A binder for the Hedgehog/Intein (Hint) domain-containing protein from Marivita faced a mixed chemical problem. The site set nonpolar side chains among charged groups and exposed backbone, spread over helices and loops. Covering such a surface means burying hydrocarbon while replacing the hydrogen bonds that nearby polar groups would otherwise make with water.

Target sequence: MEAAAILSDQSIFESSFTVPATPTFEACASAFARGTLISTVMGPIAVEDLIPGDLVETHRGPQPVVWKGSTSYLPDFGGDTTSLTHLLRLPGYGIDQSDLLLGPAARLVVRQDRFSDLLNCDAVLAPASDYVDGDRILRVTPPGSVQLYHFALQRHGIIRANGHELESYHPGRITGPEIGASVKNVLKSMFRHLNDLDAFGDLAFPRTTRDVIETLRVA

Starting minibinder, 88 residues: LPDLSADDSEYIRDLDEAGRLRLVVRVVTLDPDSDLVRVIVFLIGPDEVFARSFEIPRDRPVTEADVQARVDALLADPDYDFRAASAR

Predicted structure:
Amino acid sequence: MEAAAILSDQSIFESSFTVPATPTFEACASAFARGTLISTVMGPIAVEDLIPGDLVETHRGPQPVVWKGSTSYLPDFGGDTTSLTHLLRLPGYGIDQSDLLLGPAARLVVRQDRFSDLLNCDAVLAPASDYVDGDRILRVTPPGSVQLYHFALQRHGIIRANGHELESYHPGRITGPEIGASVKNVLKSMFRHLNDLDAFGDLAFPRTTRDVIETLRVA
Amino acid sequence: LPDLSADDSEYIRDLDEAGRLRLVVRVVTLDPDSDLVRVIVFLIGPDEVFARSFEIPRDRPVTEADVQARVDALLADPDYDFRAASAR
Repeated sequence: MEAAAILSDQSIFESSFTVPATPTFEACASAFARGTLISTVMGPIAVEDLIPGDLVETHRGPQPVVWKGSTSYLPDFGGDTTSLTHLLRLPGYGIDQSDLLLGPAARLVVRQDRFSDLLNCDAVLAPASDYVDGDRILRVTPPGSVQLYHFALQRHGIIRANGHELESYHPGRITGPEIGASVKNVLKSMFRHLNDLDAFGDLAFPRTTRDVIETLRVA
Repeated sequence: LPDLSADDSEYIRDLDEAGRLRLVVRVVTLDPDSDLVRVIVFLIGPDEVFARSFEIPRDRPVTEADVQARVDALLADPDYDFRAASAR
């Protein structure tokens, strides 16, 4: 896994990390395939070409990239321990948009008129994998390696990738039985742009699952 | 808790003063030929939305005990800490 960040003194931190092939560590680098076009104030930029300091367009205005991670999807590599066992392919959204190839960390934005009354917000985030339908959203297992990326903004936000709305990286809650002191120490060494892992801030929208969304929609 | 009828009724309550943790209870008819309706209890925080469901006879009202049991289960879930989620 490789990472880049902008530090408080405006210098760029870059490093490679050897981390367990677990969802906690894979999530910060496994959302967008190489070649995905991210909307920025300078126009579309391929996700591999984003650097810390670049201004990405979001639902509440431009936000600077503060951290970027990358990892590889490898066919038949890692076997039993990785969550990177397949990718998702979606048609691009809008005129002249290429197909979007997503990793397991990607979450889509779902907007419903009734969310504002029920949730105190007008959108929610759900795993893109929940929306696999065998028609427009497909599970794929590319035969070769695929470089994957994710990136954090100064504020967690909604970005456009090949025209689709998706979230920027946020680790969520760093809690649970698998999150011991050694895991937290590795995470702190990766996120050197932060003084504290709690400094990721608030989510732009709540995270949920497709099943919960469908239940809310029936009302 | 108001009287929730068996036919597609809904109740919303904020669980903290800032309105950051919200309870939603719905009664939903999934099968009009069934004697049962589904009650869905949503716990909605700034970070996540969770749900529990159960079934009751169509003509039995939802009680506060029914709802509280599911709220307690959601708050006790080891994967989440809704109390910490109410702070920003």

All structures and binding outcomes here were computed, and none was measured. Each trial was made on the best design so far, the incumbent, and compared with it. Residues numbered above 100 belong to the target, and the others named belong to the binder.

## Trial 1

Substituting D to W at position 47 and V to T at position 49 was predicted to impair binding. Binder D47, in a loop, had rested against target L203, and V49, on strand 4, against V212. Both had made backbone hydrogen bonds with R207. The variant could not be placed reliably, so neither the added bulk nor the added polarity could be singled out. The starting design stayed.

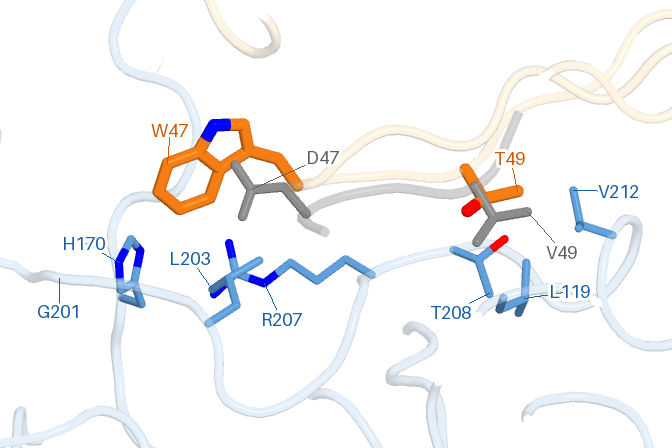
D to W at position 47 and V to T at position 49 near target L203, R207 and V212, with old side chains gray, new ones orange and target residues blue. The close-ups each come from a single predicted structure, whose polar contacts are dashed; the text goes by what most predictions agree on, which may be fewer bonds.

## Trial 2

With E to A at position 10 and D to N at position 81, computed binding was essentially unchanged, and the incumbent remained. Both positions lay in loops. Alanine gave up glancing contacts with target L118 and A219, while N81 lay against R173 and hydrogen-bonded to it, where D81 had only grazed it. The new bond brought no net gain.

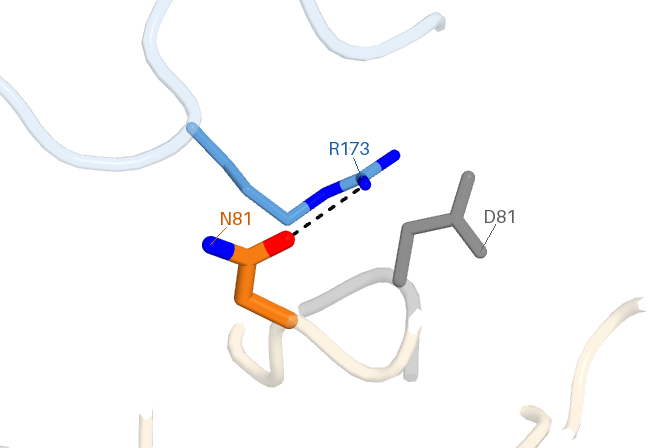
D to N at position 81 beside target R173, with the old binder overlaid on the new pose.

## Trial 3

R to K at position 22, on strand 2, left the modelled interaction about the same and was not kept. Arginine had donated a hydrogen bond to the backbone of target L118, whereas lysine only brushed N120. That bond appeared dispensable, at least with the positive charge retained.

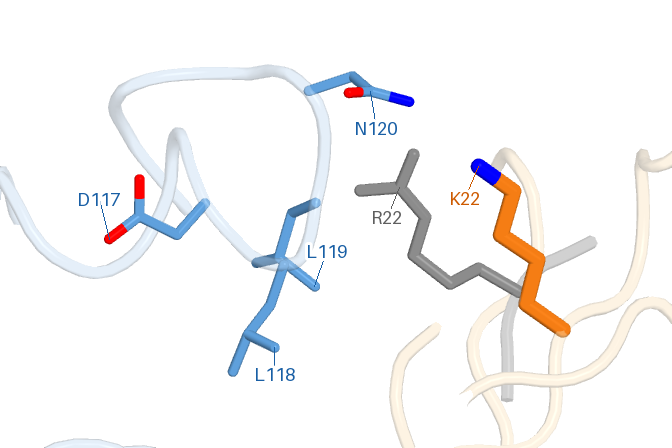
R to K at position 22 near target L118 and N120.

## Trial 4

E to S at position 48 was predicted to improve binding greatly, and the variant became the incumbent. Both residues at this strand 4 position only skimmed target P206 and R207, so their own contacts did not explain the gain. Neighboring F50, however, now packed against R207 and T208, and binder R26 traded contact with A219 for a hydrogen bond to the T215 backbone. A small, neutral side chain may have let the strand settle better along the target loop.

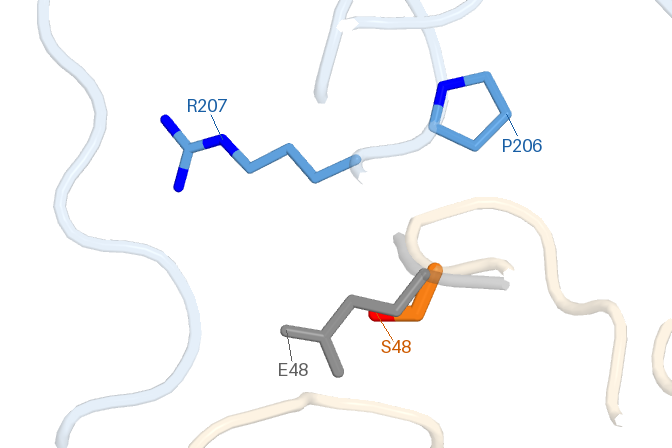
E to S at position 48 beside target P206 and R207.

## Trial 5

After R to A at position 26 and F to L at position 42, computed binding went down sharply, and the pair was dropped. R26, on strand 2, had hydrogen-bonded to the backbone of target T215, L216 and V218, while alanine held no lasting contact. F42, on strand 3, had covered V212, T215 and L216, of which leucine kept only L216. The binder also shifted. Lost hydrogen bonds, a smaller nonpolar face or both could have been responsible.

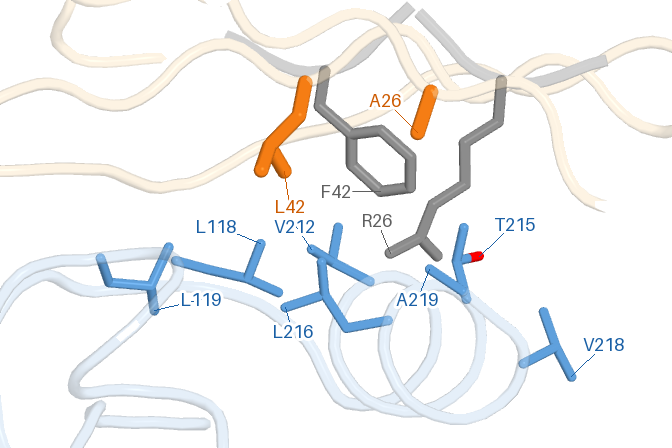
R to A at position 26 and F to L at position 42 near target V212, T215, L216 and V218.

## Trial 6

D to N at position 47 with Y to A at position 80 was expected to help, and both loop substitutions were carried forward. N47 kept the aspartate's contacts and added a hydrogen bond to the backbone of target L203, plausibly because an amide can donate where a carboxylate cannot. A80 lightly touched R173, whereas tyrosine had had no steady partner. F50 lost its contact with R207. The two substitutions' shares were not separated.

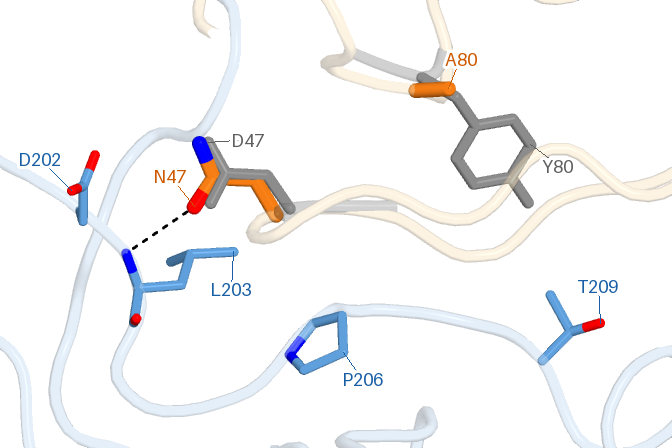
D to N at position 47 and Y to A at position 80, with target D202, L203 and P206.

## Trial 7

S to T at position 53 and A to I at position 87 made no appreciable difference to predicted binding and were not kept. Neither position, on strand 4 and helix 2 respectively, engaged the target consistently before or after.

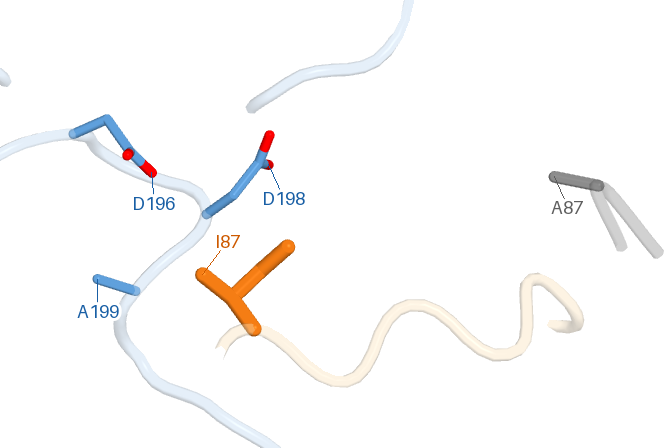
A to I at position 87 with target D196, D198 and A199, the old binder overlaid on the new pose.

## Trial 8

With E to T at position 10 and D to N at position 81, the modelled interaction got weaker, so the incumbent stood. Position 10 had no stable contact in either form. D81 had by now packed against target R173, but N81 only grazed it and G172. Hydrogen bonds from binder D77 to R173 and from R26 to L216 also disappeared. The contrast with trial 2 could have reflected the changed incumbent or the threonine.

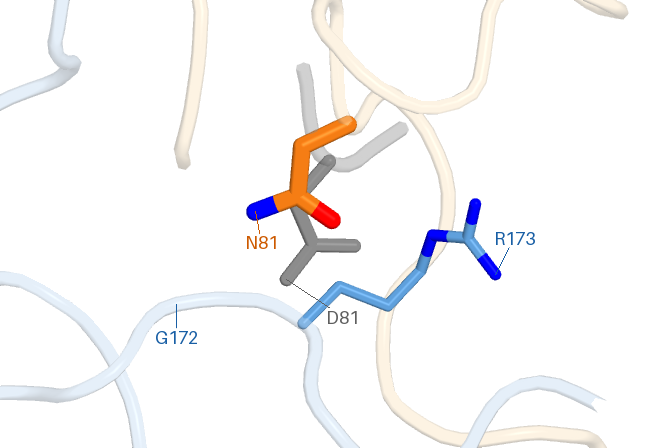
D to N at position 81 beside target G172 and R173.

## Trial 9

R to H at position 26 and V to L at position 49 left computed binding level, and neither was adopted. Histidine leaned on target A219, giving up arginine's hydrogen bonds to the backbone but also its close approach to the like-charged R114, which now paired with binder E10. L49 kept the backbone bonds to R207 and T208, and packed against T208 and V212 instead of L119 and P206. Losses and gains may have cancelled.

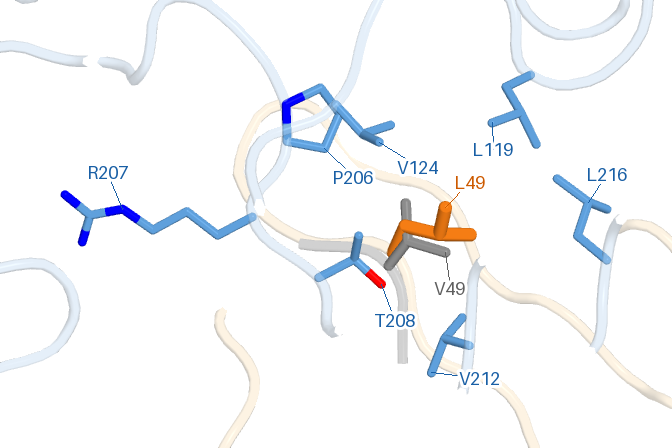
V to L at position 49 among target L119, P206, R207, T208 and V212.

## Trial 10

Reverting N to D at position 47 and S to E at position 48 was predicted to impair binding severely, and the incumbent was retained. D47 lost the hydrogen bond to the target L203 backbone, while position 48 still only skimmed P206 and R207. A new salt bridge between binder E10 and R114 did not compensate. The result agreed with trials 4 and 6.

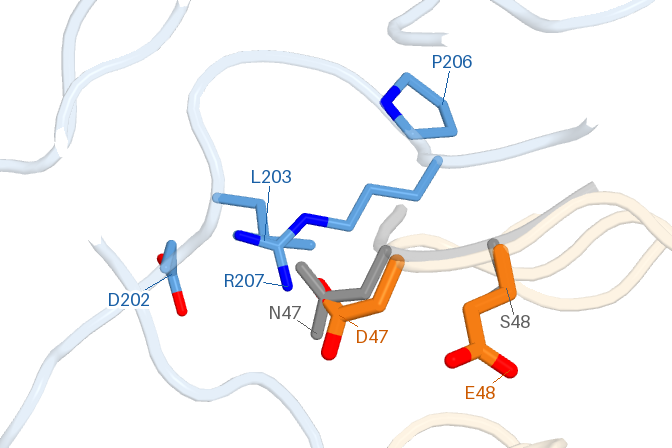
N to D at position 47 and S to E at position 48 near target D202, L203, P206 and R207.

## Trial 11

With A to P at position 6 and E to R at position 10, computed binding went up, giving a new incumbent. Neither loop position had held a steady contact, and P6 still did not. R10, long and rich in hydrogen-bond donors, reached the backbone of target A219, the last residue of the chain shown. Binder R26 and V28 gained packing against V218, and F42 against A219, although R26 lost its bond to L216.

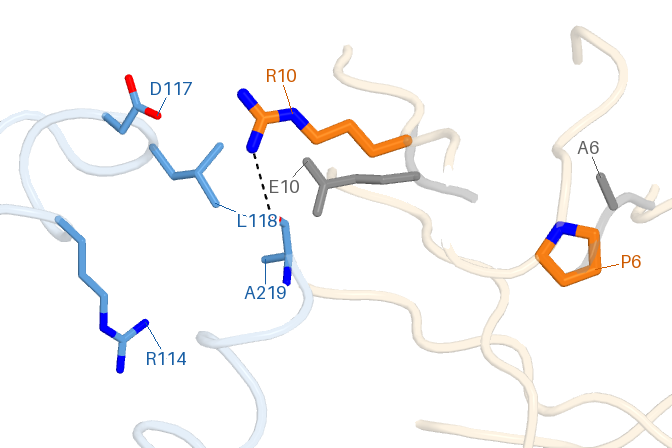
A to P at position 6 and E to R at position 10, with target R114, L118 and A219.

## Trial 12

S to E at position 48 with R to F at position 83 was expected to hurt badly and was discarded. R83, on helix 2, had lain against target R173 despite their like charges, and phenylalanine found no lasting partner. E48 remained marginal, but the binder moved, losing the N47 bond to L203 and the F50 packing against T208 and T209. Trial 4 made glutamate a likely contributor, without clearing phenylalanine.

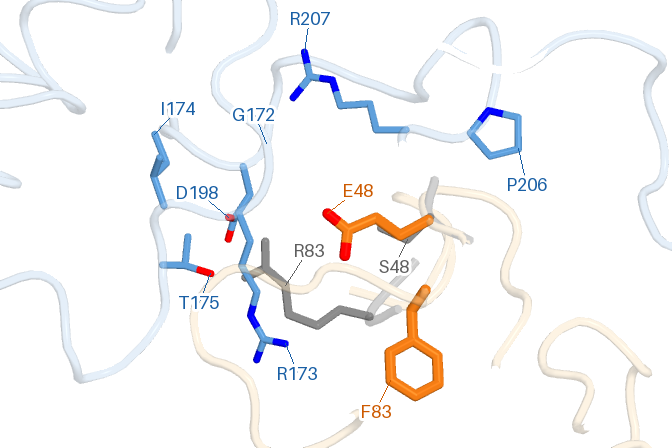
S to E at position 48 and R to F at position 83, with target R173, P206 and R207.

## Trial 13

R to E at position 10 made the modelled interaction weaker, so arginine stayed. Glutamate lost the bond to target A219 and merely brushed R114 and L118, and the packing gained in trial 11 vanished. Because P6 remained in place, this isolated a benefit of R10, which probably helped hold the target's tail against the binder's sheet.

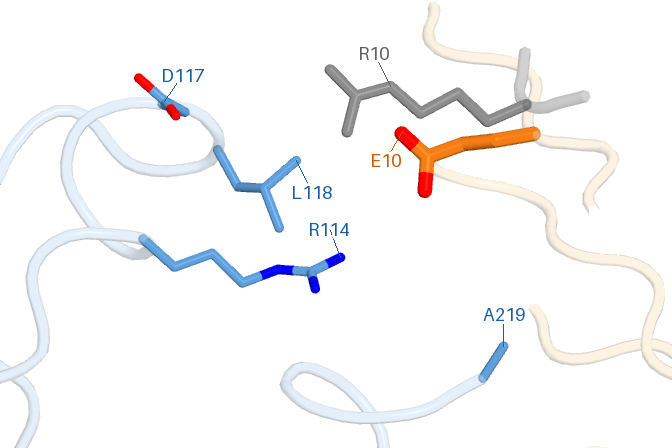
R to E at position 10 near target R114, L118 and A219.

## Trial 14

G to L at position 45 and N to W at position 47 were together predicted to impair binding and were not kept. Position 45, on strand 3, only grazed target P206 either way. W47 retained the backbone bond with R207 but left L203 for R173. In the shifted pose, R10 lost its bond to A219 and F50 its packing against T208 and T209. The added bulk may have displaced the binder.

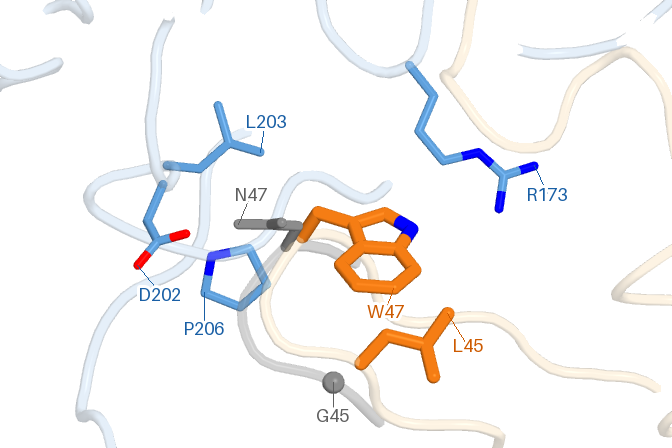
G to L at position 45 and N to W at position 47, with target R173, L203 and P206.

## Trial 15

Following G to L at position 19 and V to K at position 49, computed binding went down steeply, and the incumbent stood. Loop residue G19 had lightly touched target N120, while V49 had nestled among L119, P206 and L216. No reliable pose emerged for the variant. Burying a charge in that nonpolar patch was a plausible cause, though losing glycine's flexibility could also have mattered.

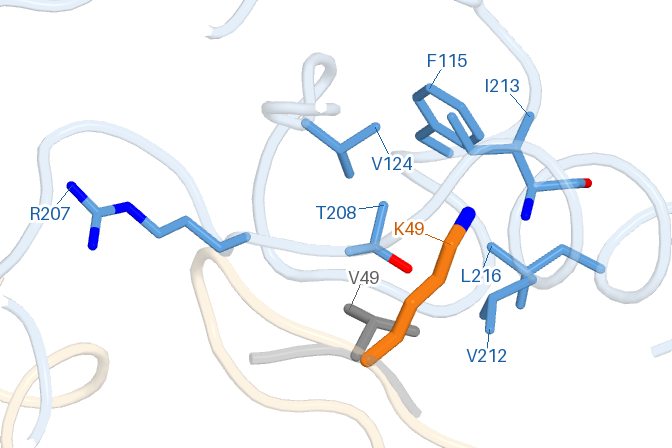
V to K at position 49 near target R207, T208, V212 and L216, with the variant overlaid on the incumbent's pose.

## Final design

The best design came from trial 11 and was predicted to bind far better than the start, with a confidently modelled interface. It carried P6, R10, N47, S48 and A80.

Final sequence: LPDLSPDDSRYIRDLDEAGRLRLVVRVVTLDPDSDLVRVIVFLIGPNSVFARSFEIPRDRPVTEADVQARVDALLADPDADFRAASAR

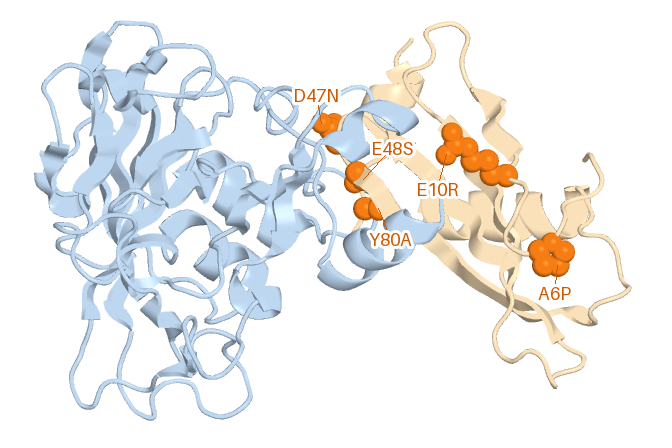
The whole final complex, with the target pale blue, the binder pale orange and side chains that differ from the start as orange spheres.

The predictions favored a binder that paired its backbone with target R207 and T208 through positions 47 and 49. Along this stretch they preferred an amide at 47 to bond with L203, serine over glutamate at 48, and an aliphatic side chain at 49, with F50 lying against T208 and T209.

They also favored arginine at position 10, reaching the backbone of target A219. Nonpolar V28, I40, F42 and I44 covered the target's tail and L119, supported by R26. At the margins, binder R20 paired with D202, R22 bonded to the L118 backbone, and D81 and R83 lay against R173.

The clearest things to avoid were glutamates at positions 48 and 10, each tested alone. On the weaker evidence of paired substitutions, the predictions also disfavored tryptophan at 47, polar or charged side chains at 49, and shrinking positions 26 and 42 together.